Substitutions in a minibinder against the acetylase RimI

The target was RimI from Thermoanaerobacteraceae, the enzyme that acetylates ribosomal protein S18; the sequence used may represent a single domain. The site comprised the face of a helix near its N terminus, together with nearby strands, loops and part of a later helix. All structures were predicted, and each effect was judged from the computed interface, with nothing measured in a laboratory.

Target sequence: MQIQVIEDYEIFKKLIKLNWGSEIIVVHNTVYKPEDLKGFFAYDEDGNVIGMIGHIIKNNECEIVILESFKQNAGIGTALINKIEEIAKKEGCDRIWLITTNDNLNALGFYQKKGFKIKAVYPGVIDEARKIKPEIPLIADNGIPIRDEIELEKSIG

Starting binder, 63 residues: SLARDLKQLLKVFYKKQVELDDEGRETYNELLEKIDKGEVTEKDFEEIYKLRNKYRHQFNSLQ

In the starting model, helix 1 of the binder set L9, V12 and F13 against target L18, and reached target F70 through V12, K15 and K16. Helix 3 met the same target helix through F45, Y49 and R52. The binder's C-terminal tail extended to target W20 and the strand from I64 to E68. Each candidate was made from the best design so far, called the parent, and compared with it. All substitutions were in the binder.

K15M, in helix 1, ranked higher than the starting design. Lysine had formed a salt bridge with target D44 while resting against I50 and F70. Methionine gave up the salt bridge, kept both nonpolar contacts and also reached target K71. A flexible, uncharged side chain may suit this largely hydrophobic patch well enough to outweigh the lost ion pair. This candidate became the parent.

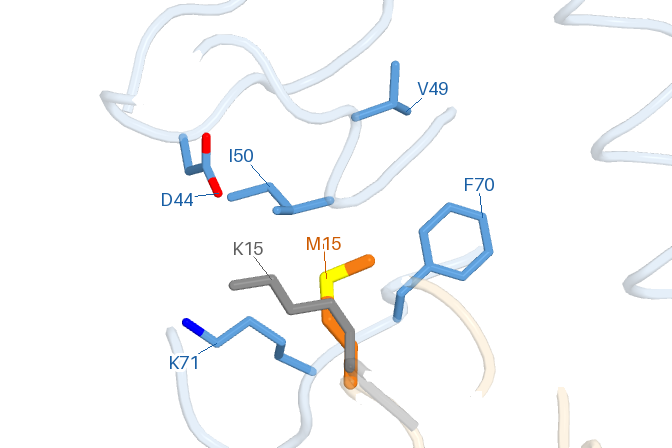
K15M beside target D44, I50, F70 and K71, with the old side chain in gray, the new one in orange and target residues in blue. Throughout, dashed lines are the polar contacts of just the one model drawn; some don't hold up in repeat predictions, and the text doesn't count them.

F13H+F59E+S61T, spanning helix 1 and the tail, was expected to reduce affinity greatly and was discarded. Both phenylalanines had lain against target L18, whereas neither polar replacement held a steady contact. T61 kept the serine's hydrogen bond to target E68 but lost its contacts with W20 and N104. A new salt bridge from binder E46 to target K17 did not compensate. Loss of nonpolar cover around L18 is a plausible cause, although the substitutions were not tested separately.

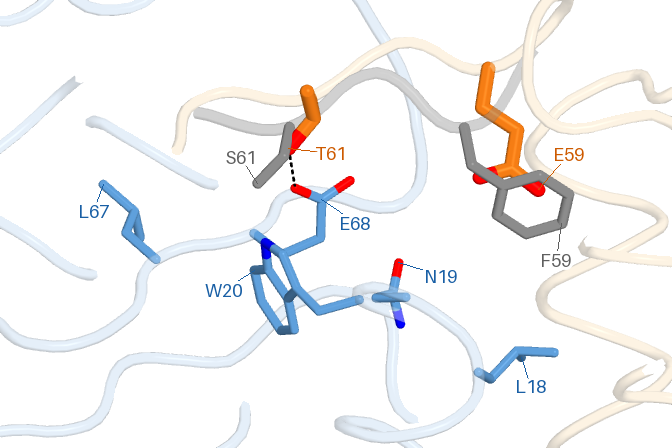
S61T and F59E with target L18, N19, W20 and E68.

Q63N, at the C terminus, ranked level with the parent and was not retained. Glutamine had hydrogen-bonded to target Y111 and the backbone of I64 and V65, and through its own backbone to W20. Asparagine, one methylene shorter, bonded to the backbone of V65 and L67 and stayed against I66, while binder S61 lost its bond to target E68. Either amide appeared able to find partners along this strand.

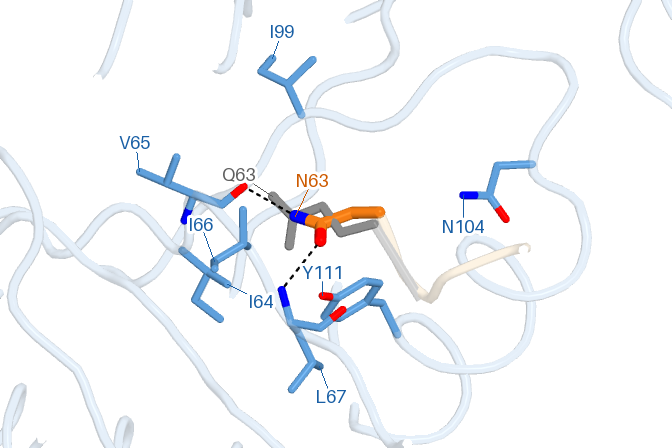
Q63N with target I64, V65, I66, L67 and Y111.

R52N, in helix 3, ranked far lower, and the parent stood. Arginine had touched target L18 and hydrogen-bonded to the backbone of both L18 and N19. Asparagine kept the L18 interactions but no longer reached N19. Elsewhere, binder M15, F59 and L62 lost contacts with target K71, L18 and E68, respectively, although binder E46 paired with target K17. The long arginine side chain probably helped position the binder by gripping backbone carbonyls at the end of the target helix.

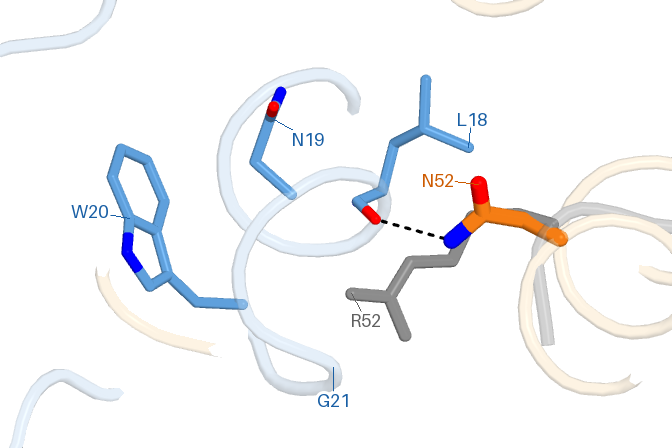
R52N with target L18, N19, W20 and G21.

E46D, also in helix 3, left predicted affinity about unchanged and was not carried forward. Neither acid made a lasting contact with the target, so shortening the side chain presumably had little to disturb.

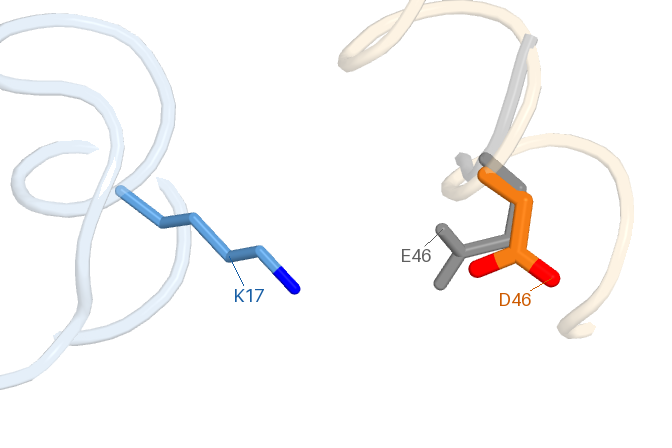
E46D with target K17.

With K11R in helix 1, the ranking was again much the same, and lysine was kept. Arginine preserved the positive charge and lay against target N48 as lysine had. Binder M15 lost its contact with target K71 at no evident cost, which suggests that this contact alone did not account for the benefit of methionine.

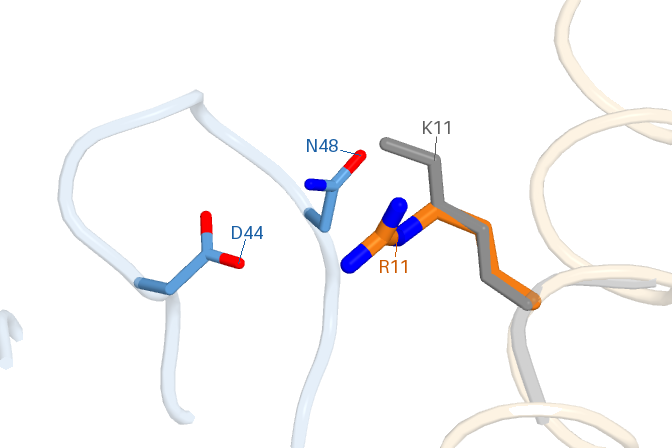
K11R with target D44 and N48.

R52I+N60R+S61K, in helix 3 and the tail, ranked far below the parent and was dropped. Isoleucine still touched target L18, but its hydrocarbon side chain could not make the arginine's hydrogen bonds. R60 bonded to target N106, where asparagine had only grazed E68. K61 stayed against target W20 and bonded to the N19 backbone, giving up the serine's bonds to W20, E68 and N104. Binder Q8, V12 and I48 gained packing contacts, while F13, M15 and K16 lost some. The result agreed with a need for R52, but the tail substitutions may have contributed.

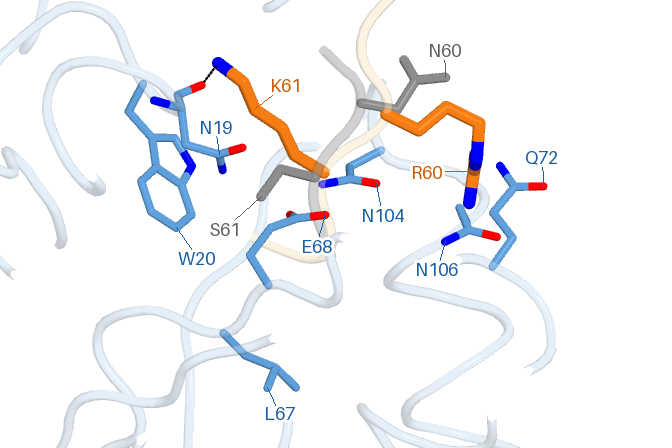
S61K and N60R with target N19, W20, E68, N104 and N106.

A large reduction in affinity was predicted for I48Y, in helix 3, which was not kept. Isoleucine had been at the very edge of contact with target L18. The tyrosine variant could not be placed reliably on the target, so no contacts were available to explain the result. The larger ring may have crowded the interface or the binder's own helices.

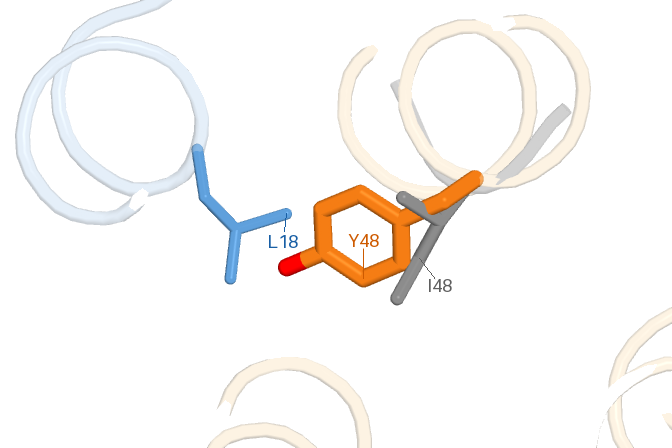
I48Y near target L18, with the variant laid onto the parent's pose.

V18I+N60T+Q63N, in the loop after helix 1 and the tail, was expected to enhance affinity. Binder position 18 had no stable target contact with either side chain. N60 had only brushed target E68, whereas T60 hydrogen-bonded through its backbone to target N19. N63 again exchanged the glutamine's bonding pattern for bonds to the backbone of target V65 and L67, and binder S61 again let go of E68. The backbone of binder L62 gained bonds to target Y111 and the L67 backbone. The tail thus seemed better seated. Since Q63N alone had been neutral, the gain probably involved at least one of the other substitutions. All three passed into the new parent.

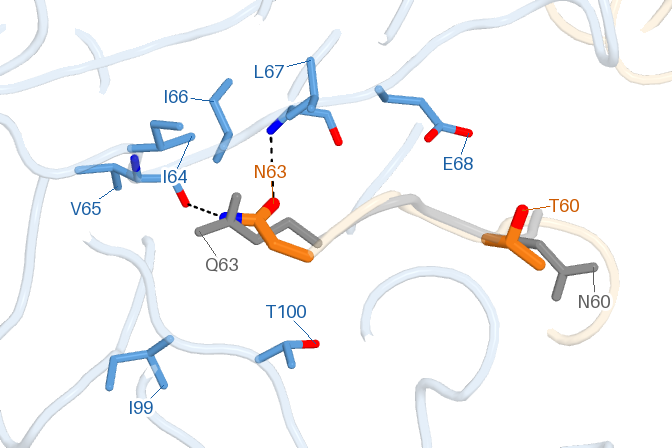
Q63N and N60T with target V65, I66, L67 and E68.

Q8Y+F13L+F59Y, in helix 1 and the tail, ranked far lower than this parent and was set aside. Y8 kept the glutamine's packing against target I11 and V49, but hydrogen-bonded to the backbone of G47 in place of V49. L13 and Y59 made only marginal contact with target L18, which both phenylalanines had covered. Binder K16 lost its bonds to target N19 and F70, and M15 lost K71. As with F13H+F59E+S61T, looser packing around L18 may have been responsible, here despite fairly conservative replacements, though a cost from Q8Y could not be excluded.

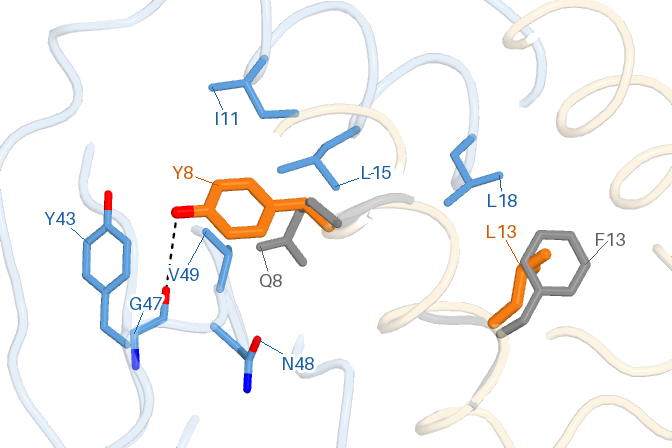
Q8Y and F13L with target I11, L18, G47 and V49.

L2I, at the start of helix 1, made no appreciable difference to the ranking and was not adopted. Leucine had scarcely reached target K14 and isoleucine had no regular partner, consistent with a peripheral position.

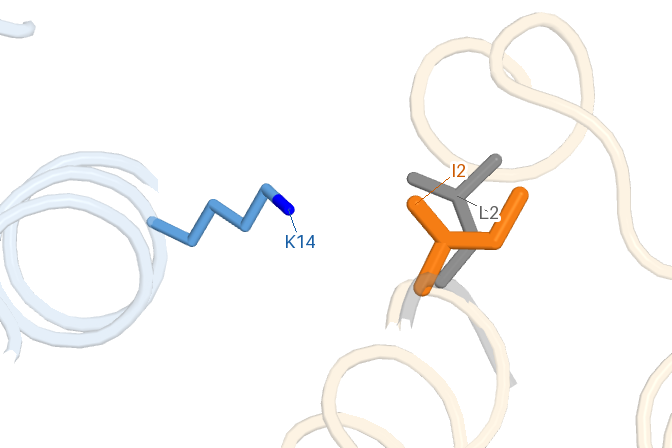
L2I with target K14.

K11L+M15L+K16Y, all in helix 1, ranked about even with the parent, which was retained. L11 stayed against target N48 without the lysine's hydrogen bond, and L15 met I50, F70 and K71 as methionine had. Y16 lost the salt bridge to target E68, but preserved the interactions with N19 and F70 and added packing against N19. In the tail, S61 switched its hydrogen bond from target W20 to E68, L62 lost its bond to E68, and N63 gained contacts with W20 and I99. This end of helix 1 appeared to depend more on packing and backbone pairing than on charge, although gains and losses may have cancelled.

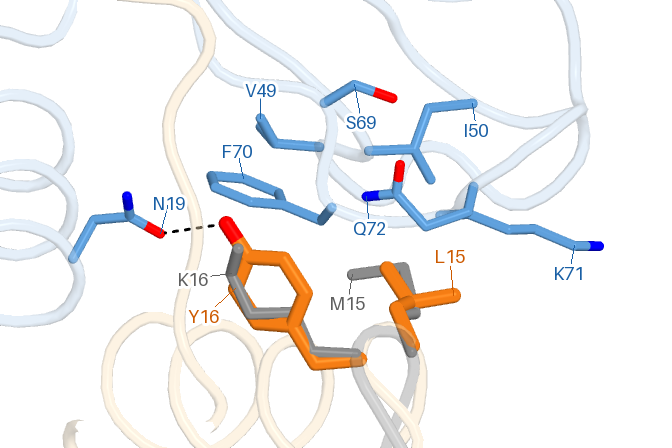
K16Y and M15L with target N19, I50, F70 and K71.

M15K+T60N+N63Q, which restored the starting sequence apart from I18, was expected to reduce affinity and was rejected. K15 regained the salt bridge to target D44 and left K71, and N60 lost the backbone bond to target N19. Q63 reached more widely than asparagine, adding target W20, I64, L98, I99 and Y111. Binder Q8 and S61 gained hydrogen bonds, but K16 lost its bond to target N19, and F59 and S61 lost packing against L18 and W20. Extra contacts at the terminus apparently did not offset the losses elsewhere, and V18I alone was not enough to match the parent.

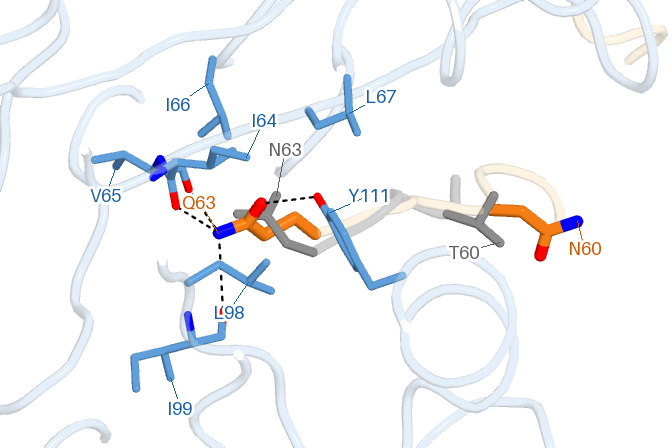
N63Q and T60N with target I64, V65, L67, I99 and Y111.

R4A+F45K+Y49L, in helices 1 and 3, ranked far lower and was not kept. In the parent, R4 formed a salt bridge with target D8, F45 lay against K14, and Y49 covered K17 and L18. The variant had no dependable bound arrangement. Removing the ion pair, putting a positive charge near target K14 and losing the aromatic rings could each have contributed.

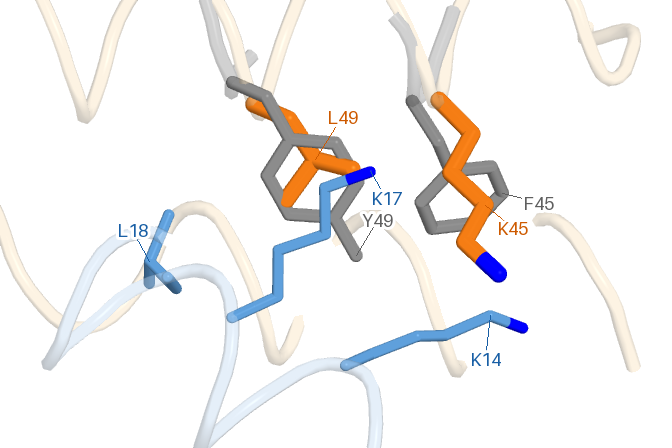
Y49L and F45K near target K14, K17 and L18, with the variant laid onto the parent's pose.

R52V, in helix 3, was expected to reduce affinity sharply, so arginine stayed. Valine touched target L18 but lost the hydrogen bonds to the L18 and N19 backbone. Binder R56 bonded to the N19 backbone instead, and I48 and S61 gained contacts, while F13, M15 and K16 lost interactions with target L18, K71 and F70. Together with R52N, this suggested that neither a short polar nor a small hydrophobic side chain could supply arginine's combination of reach and hydrogen bonding.

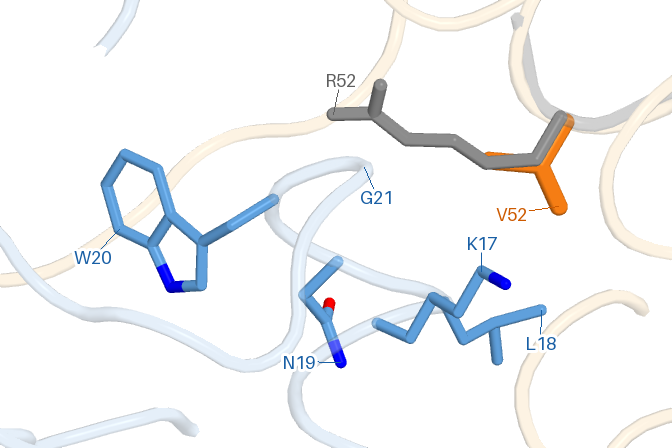
R52V with target K17, L18, N19 and W20.

K11L on its own, in helix 1, ranked about the same as the parent and did not replace it. Leucine kept the packing against target N48 but lost the hydrogen bond, and binder M15 lost contact with target K71. Neither lost interaction seemed to matter much.

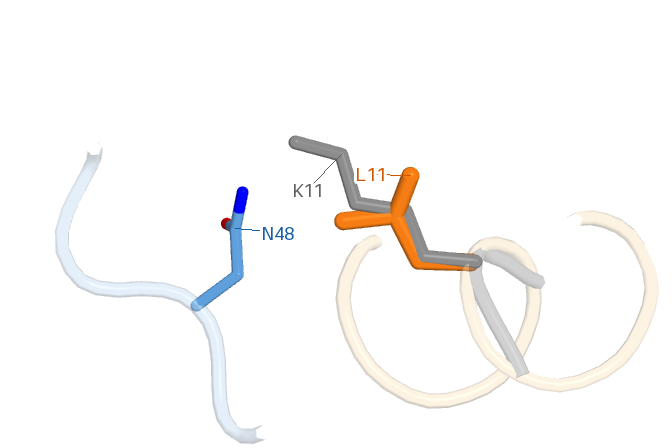
K11L with target N48.

The best design was K15M+V18I+N60T+Q63N. It ranked far higher than the starting binder, and its interface was predicted with confidence.

Final sequence: SLARDLKQLLKVFYMKQIELDDEGRETYNELLEKIDKGEVTEKDFEEIYKLRNKYRHQFTSLN

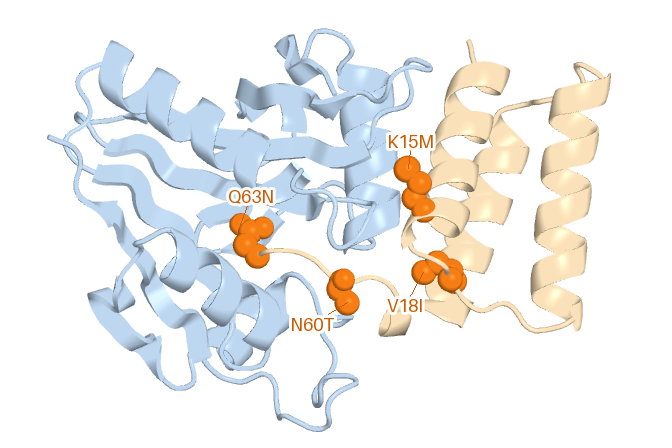
The final complex, with the target in pale blue, the binder in pale orange and the side chains that differ from the start as orange spheres.

Overall, the predictions favored a binder that surrounds target L18 with nonpolar side chains and hydrogen-bonds to the end of the same target helix. The clearest preference was for arginine at binder position 52, reaching the backbone of L18 and N19. Phenylalanines at binder positions 13 and 59, the rings of F45 and Y49, and R4 opposite target D8 also appeared worth keeping, though these were changed only in combinations. At binder position 15, facing target I50 and F70, methionine was preferred to lysine, and leucine was tolerated alongside other substitutions. The favored tail had T60 bonded through its backbone to target N19, serine at 61 against W20, and L62 and an amide side chain at 63 along the strand from V65 to E68. Binder positions 2, 11 and 46 accepted the replacements tried without benefit, as did position 16 in combination. The predictions argued against shortening R52, placing a bulky ring at position 48, or thinning the aromatic cover around target L18.